The target is a MarR family winged helix-turn-helix transcriptional regulator from Micrococcales. Its binding site is mostly helical and brings together a stretch near the N-terminus and a longer stretch in the second half of the chain. Nonpolar side chains are interspersed there with histidines and charged residues.

Target sequence: MNTTDLEALRFVIAHELAESPVTPLQLARHLEISGASTSKLLDRLTASGHLARAPHPHDGRSRIVVATEHAHAQVRERLRGMHERMLEIAHDVPPSARTAAICFLDAMAEQLETEAAPERLTPPAP

Starting binder, 66 residues: SEEEEADAGLSPAERRRRRRARALMFLINGKPMKLPPPNGKAPPALQALFEASLEIVEVLAENEAQ

Predicted starting complex, target first:
């Protein structure tokens, strides 16, 4: 599976988690490849059991692309090395800097909550 | 809201870890993501990212006072 195939699967999986249907056109735009190249990619990934086609939830005449359970497992495995390196980076953060890193994550989390619930009061700072 | 419902029944420490993991997942993936349910199933790729994010947060928070 090449880099473009992995990015296609990542994109479809990420949109599935956001409950946003993915069409072949959206995939082509994301990957910055032609419609012909997109069709070949979709055929290859469907034949290998990574993708499947389904009816569009808002228009039963159009088709969307969904990731199979096999694709989810394979994307996880192909990204495992990156996750392990990220954990090594965390271990290398000096103790004196870890509080600042956590404060940054707390601030980012608060911003995400504010955008999801604009009327909600923010929790007290730690 | 769905975030409040997902956090129901969790300890304050578990809620902090999940909030921080969500922020880290956003930075890694470039967009907001829903967390796996506390006791539910999640797609393997989401589960792996969530578990990695929790581990990273735990390392960074290792010496944190409450």
């Amino acid at each position: 599976m090449n880099t473009t195939d992995l990015e296609a699967l990542r994109f479809v999986i990420a949109h599935e988690l956001a409950e946003s249907p993915v069409t072949p056109l959206q995939l082509a735009r994301h990957l910055e490849i032609s419609g012909a190249s997109t069709s070949k990619l979709l055929d290859r990934l469907t034949a290998s059991g990574h993708l499947a086609r389904a009816p569009h939830p808002h228009d039963g005449r159009s088709r969307i692309v969904v990731a199979t359970e096999h694709a989810h497992a394979q994307v996880r495995e192909r990204l495992r090395g990156m996750h392990e390196r990220m954990l090594e980076i965390a271990h290398d953060v000096p103790p004196s800097a870890r509080t600042a890193a956590i404060c940054f994550l707390d601030a980012m989390a608060e911003q995400l909550e504010t955008e999801a619930a604009p009327e909600r009061l923010t929790p007290p700072a730690p | 809201s769905e975030e409040e419902e997902a956090d129901a029944g969790l300890s304050p420490a578990e809620r902090r870890r999940r909030r921080r993991a969500r922020a880290l997942m956003f930075l890694i993936n470039g967009k907001p993501m829903k967390l796996p349910p506390p006791n539910g199933k999640a797609p393997p790729a989401l589960q792996a990212l969530f578990e990695a994010s929790l581990e990273i947060v735990e390392v960074l928070a290792e010496n944190e006072a409450q």

The binder meets the site mainly through its second and third helices. Each variant is made from the best design so far and compared with it. All structures and binding effects described here are computed predictions, not laboratory observations.

## Variant 1: N29H

N29H, in helix 2, is predicted to be tolerated, with no clear gain. The asparagine has no stable partner on the target, and the histidine only grazes target R10 and M82. Contacts appear elsewhere, including a hydrogen bond from binder E55 to target H83, but bring no net advantage. The starting design is retained.

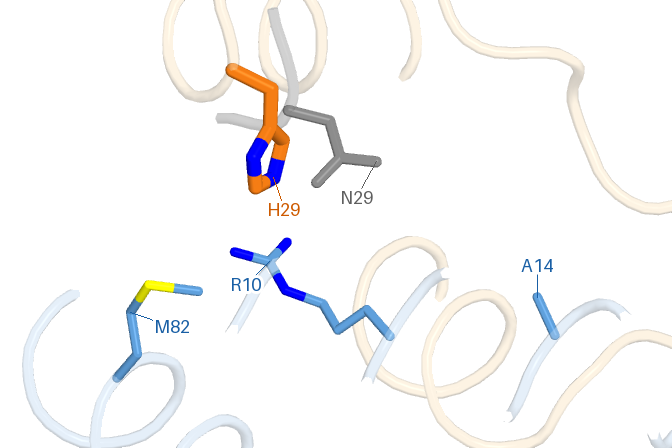
N29H beside target R10, A14 and M82, with the old side chain gray, the new one orange and target residues blue. The close-ups each come from a single predicted structure, whose polar contacts are dashed; the text counts only contacts that most of the models share.

## Variant 2: E3K and F26A

Together, E3K and F26A are predicted to be severely damaging, and the binder has no reliable placement. Binder E3, in helix 1, makes no lasting target contact, whereas F26, in helix 2, rests against target M108 and L112. Removing an aromatic ring from this nonpolar patch is the likelier cause, although neither change is tested alone.

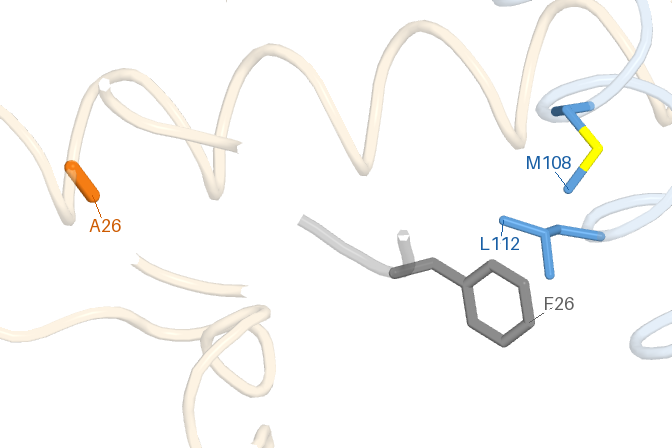
F26A laid onto the earlier design's pose, with target M108 and L112.

## Variant 3: R19M and K31V

With R19M and K31V, predicted affinity rises. In helix 2, M19 still touches target E113 but gives up the arginine's salt bridge to it, which binder R22 now supplies. In the following loop, K31 only skims target A14 and H15, while V31 settles against both and against A18. A compact nonpolar side chain plausibly suits these alanines better than lysine, but the credit cannot be divided. Both changes are carried forward.

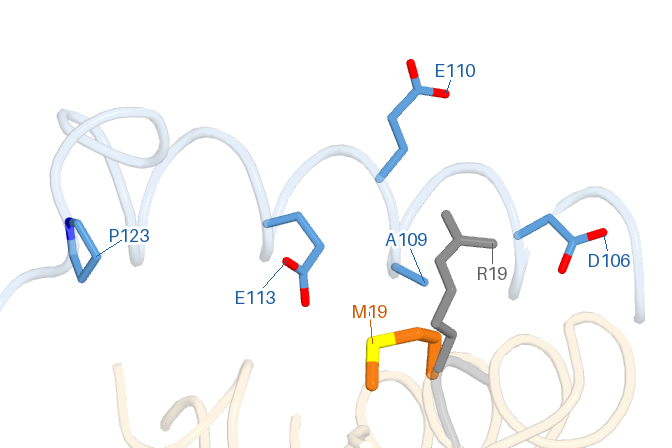
R19M with nearby target residues, including A109 and E113.

## Variant 4: L46Y

L46Y, in helix 3, is expected to hurt. Leucine and tyrosine both lie against target L17, so the contacts do not explain the loss. The larger, more rigid ring may fit less comfortably, and leucine is kept.

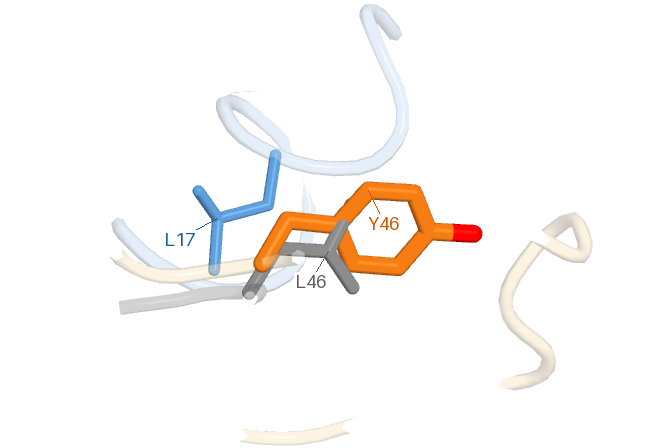
L46Y with target L17.

## Variant 5: R15H

R15H, in helix 2, leaves predicted affinity about level. Neither side chain engages the target consistently. Binder R22 loses its salt bridge to target E113, and binder M33 its contact with target L17, at no evident cost. The change is not adopted.

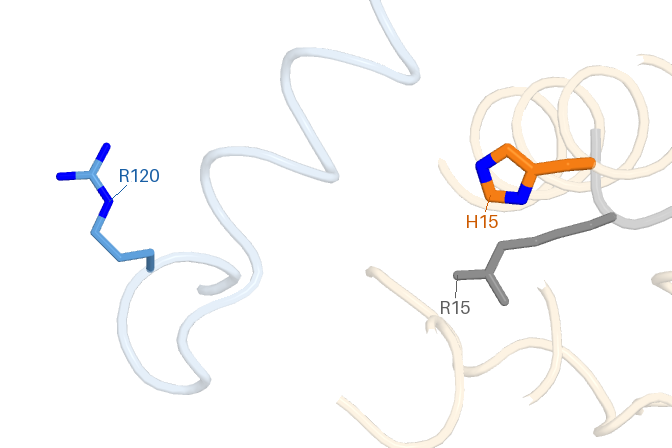
R15H with target R120.

## Variant 6: P44D

P44D, at the start of helix 3, is predicted to be neutral. The proline brushes target H72 and R76, and the aspartate holds no stable contact, so its charge finds no partner in the nearby arginine. The bridge from binder R22 to target E113 again disappears without apparent penalty. The best design so far stands.

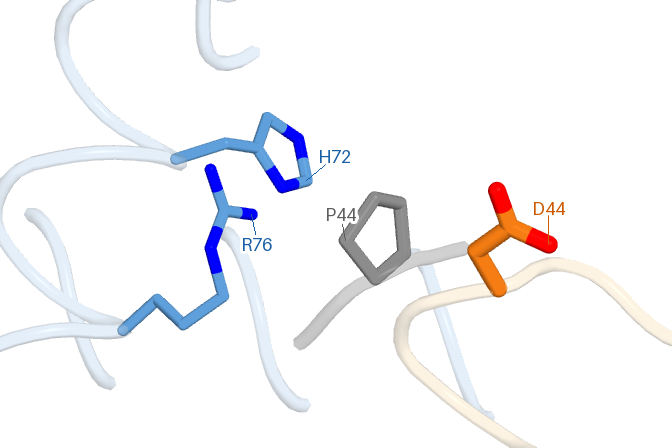
P44D with target H72 and R76.

## Variant 7: S1T and P43V

The modelled interface deteriorates sharply with S1T and P43V, leaving no dependable binding pose. Binder S1 has no regular target contact, while P43, in the loop before helix 3, sits against target H72. Proline restricts the backbone and may set the approach of that helix, though the paired changes leave this unproven. Neither is kept.

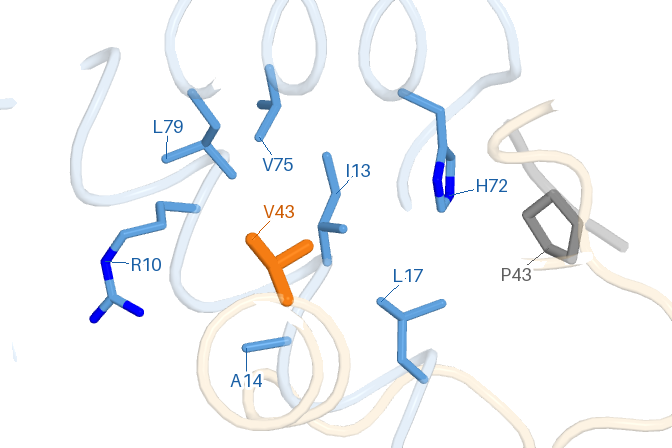
P43V laid onto the earlier design's pose, with target residues including L17, H72 and V75.

## Variant 8: L49Y

L49Y, in helix 3, is predicted to be advantageous. Leucine makes only glancing contact with target L17 and H83, whereas tyrosine fits against target L17 and L79. Its longer side chain probably fills space between these leucines, which come from distant parts of the target chain. Y49 joins M19 and V31 in the best design so far.

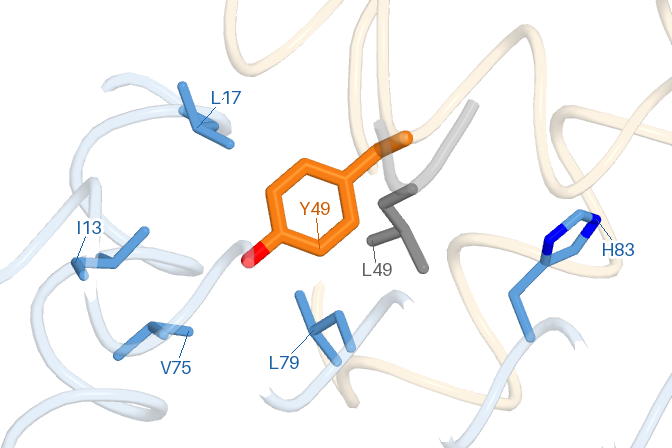
L49Y with target I13, L17, V75, L79 and H83.

## Variant 9: L27N and E55D

Combining L27N and E55D is expected to hurt badly, and no trustworthy pose emerges. Beforehand, L27 in helix 2 contacts target F104 and M108, while E55 in helix 3 hydrogen-bonds to target H83 and leans on L87. Asparagine brings a polar amide to a nonpolar patch, and aspartate shortens the acid's reach. Either could be responsible, and both are discarded.

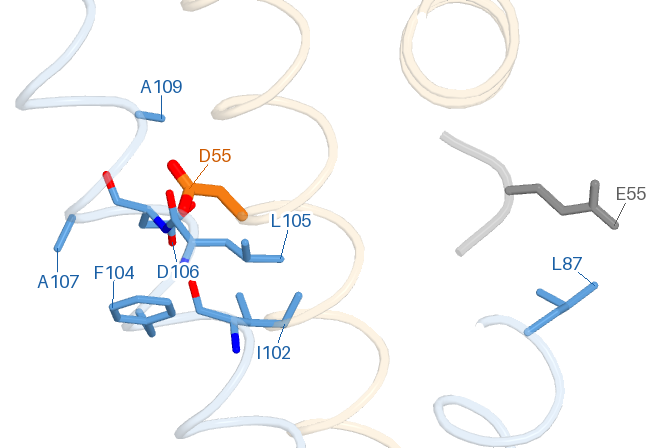
E55D laid onto the earlier design's pose, with target residues including L87, F104 and L105.

## Variant 10: M19A

Predicted affinity falls with M19A. The methionine lightly touches target A109 and E113, and alanine retains only the faint contact with A109. Even this peripheral position seems to benefit from methionine's extra surface, so M19 stays.

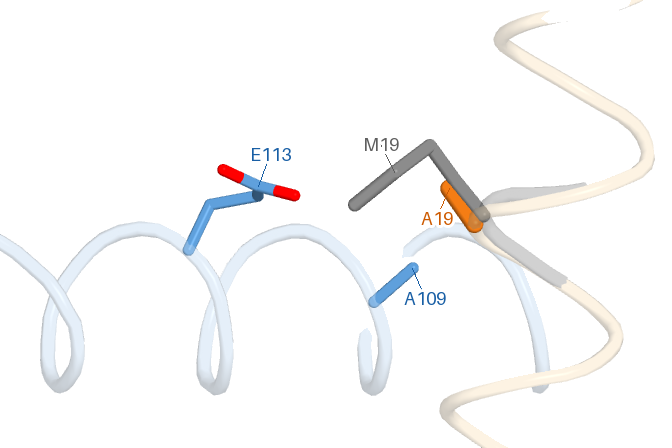
M19A with target A109 and E113.

## Variant 11: Y49W

Y49W is predicted to be damaging. Tryptophan keeps the contact with target L79 but loses the one with L17. Tyrosine, which is retained, thus outperforms both a smaller and a larger residue, suggesting that a shape able to meet both leucines matters more than bulk.

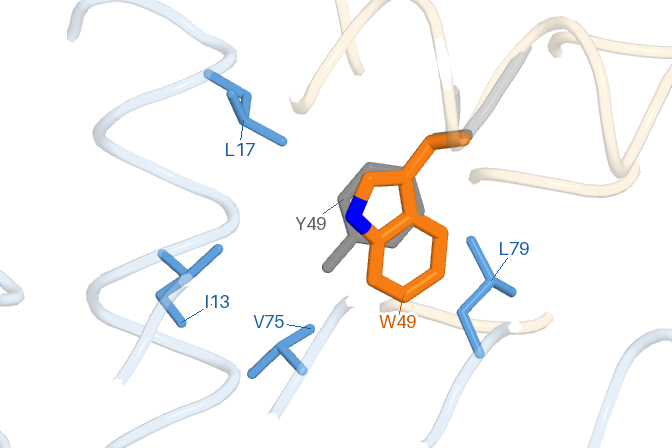
Y49W with target I13, L17, V75 and L79.

## Variant 12: L46I

With L46I, predicted affinity is lower. The contact with target L17 persists, leaving no obvious explanation. Isoleucine matches leucine in size but branches nearer the backbone. Taken with L46Y, this points to a preference for leucine's particular shape, and L46 remains.

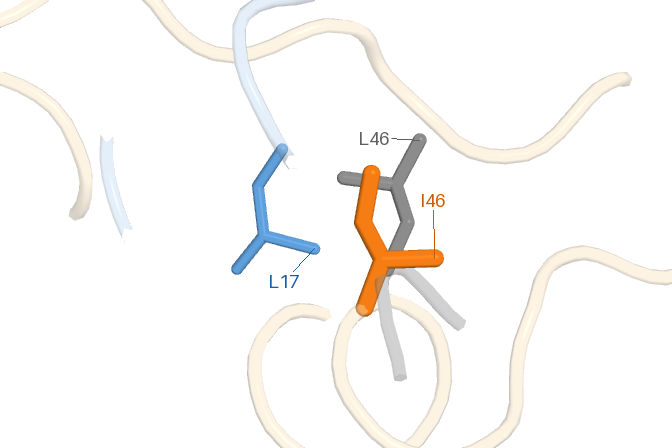
L46I with target L17.

## Variant 13: A52H and V59Q

A52H and V59Q, both in helix 3, are predicted to be highly damaging as a pair, and the binder's position becomes uncertain. Binder A52 ordinarily lies against target H83, where histidine may be too large. Binder V59 meets target L87, A90 and H91, with a backbone hydrogen bond to R98, and glutamine may be too long and polar for that spot. The effects cannot be separated, and neither change is kept.

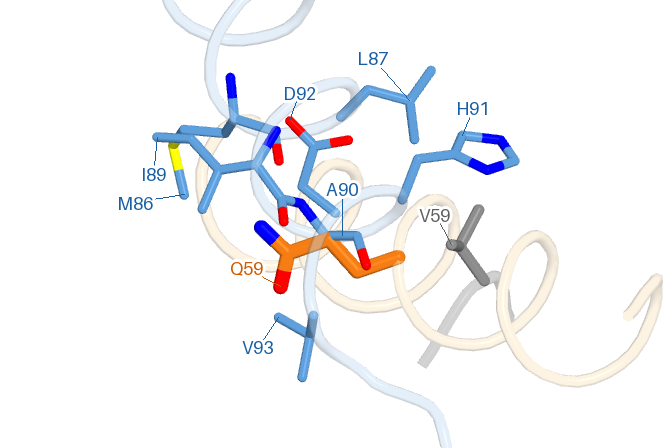
V59Q laid onto the earlier design's pose, with target residues including L87, A90 and H91.

## Variant 14: R20Y

Predicted affinity falls steeply with R20Y, in helix 2. Both side chains lie along target I102, L105 and D106, but only arginine forms a salt bridge with D106. Arginine offers a hydrocarbon stem to the nonpolar residues and a positive tip to the acid. Losing that charge pairing is the likely cause, and R20 is retained.

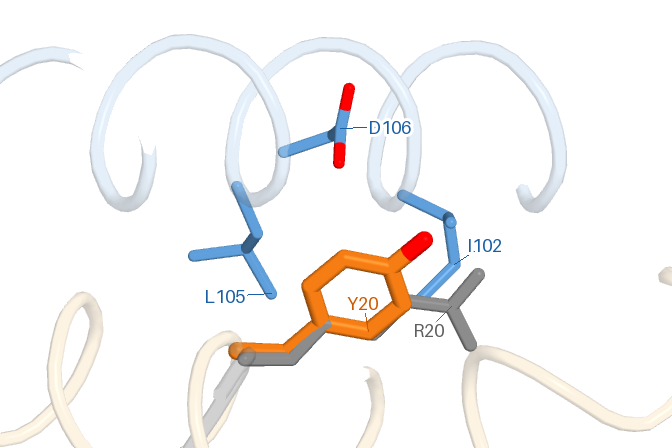
R20Y with target I102, L105 and D106.

## Variant 15: R22M

The modelled interface deteriorates with R22M, also in helix 2. In the best design so far, the arginine only skirts target L112, E113 and A116, whereas methionine makes firmer contact with L112. That packing may not repay the loss of a positive charge near target E113, even without a steady salt bridge. The change is dropped.

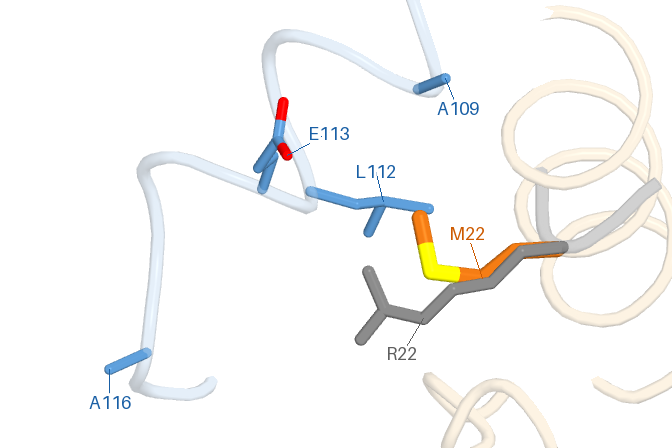
R22M with target A109, L112, E113 and A116.

## Variant 16: N63E

N63E, in the binder's C-terminal loop, is expected to hurt. A fleeting contact with target P95 gives way to one with target R98, and binder E62 loses its salt bridge to that arginine. The added acid may disturb its neighbour's pairing without replacing it. N63 stays.

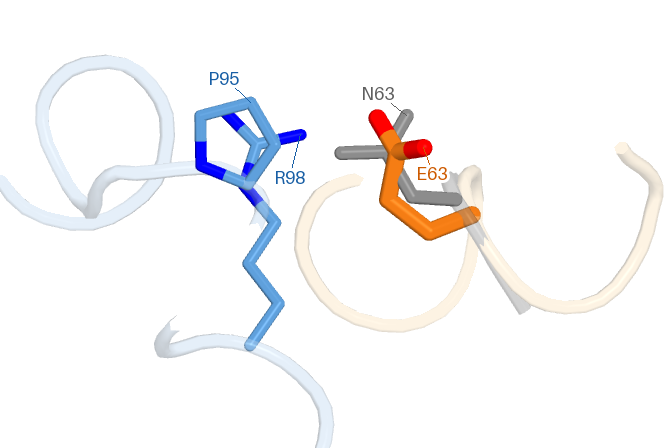
N63E with target P95 and R98.

## Variant 17: V59H and A61Y

Predicted affinity is far lower with V59H and A61Y, in helix 3. Binder H59 still meets target L87 and H91 but loses the A90 contact and the backbone hydrogen bond to R98. Binder Y61, like the alanine, only grazes target I102. Binder N63 now contacts target R98, while the salt bridge from binder E62 is lost. Crowding at position 59 could explain this rearrangement, although A61Y may contribute. Both are rejected.

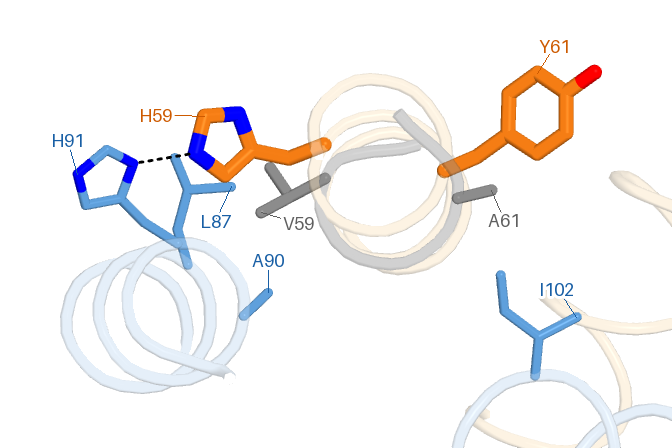
V59H and A61Y with target L87, A90, H91 and I102.

## Variant 18: N29H

N29H, now made alongside M19, V31 and Y49, is expected to help, and it is kept. Both residues form a backbone hydrogen bond to target R10, so the visible gains lie elsewhere: binder K34 meets target A18, binder P43 meets target L17, and binder Y49 reaches target R76. Histidine may subtly reseat the following loop and helix 3. Because the same change is neutral in the starting design, its benefit appears to depend on the surrounding sequence.

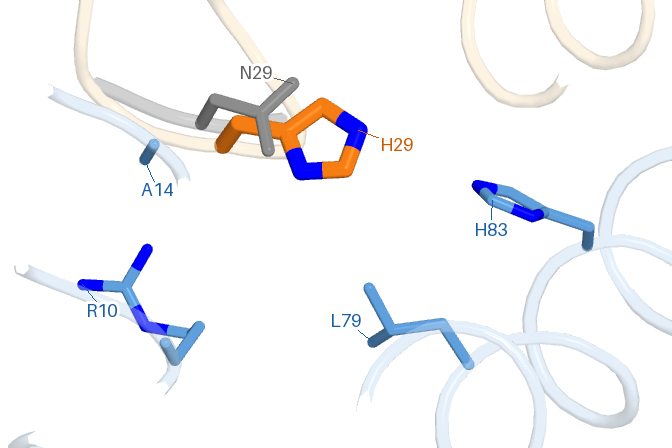
N29H with target R10, A14, L79 and H83.

## The resulting design

The best design overall carries R19M, N29H, K31V and L49Y. Its predicted affinity is far higher than that of the starting design, and its interface is modelled with confidence.

Final sequence: SEEEEADAGLSPAERRRRMRARALMFLIHGVPMKLPPPNGKAPPALQAYFEASLEIVEVLAENEAQ

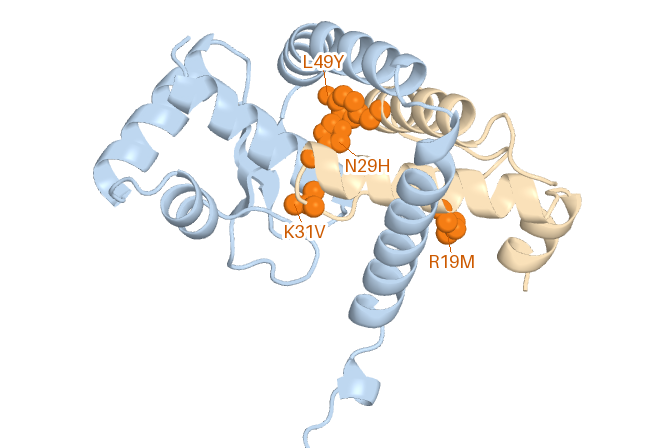
The whole final complex, with the target pale blue, the binder pale orange and side chains that differ from the start as orange spheres.

## What the target wants

Along binder helix 2, the predictions favor arginine at 20, paired with target D106, and arginine over methionine at 22. Methionine is preferred to alanine at 19. Binder F26 and L27 cover the nonpolar patch of target F104, M108 and L112, though the evidence for needing them comes from paired changes. The same caution applies to the loop, where the favored designs have valine at 31 against target A14, H15 and A18, and proline at 43. Histidine at 29 is favored in the company of the other retained changes.

Along helix 3, the predictions favor leucine at 46 against target L17, and tyrosine at 49 spanning target L17 and L79. Paired changes suggest keeping alanine at 52, glutamate at 55 and a compact nonpolar residue at 59, facing the target surface from H83 to H91. Just beyond the helix, binder E62 supplies an acid for target R98.

The predictions argue against a second acid beside binder E62, against removing the charges at binder positions 20 and 22, and, less firmly, against polar residues at nonpolar contacts. Added bulk is favored only where its shape fits the target.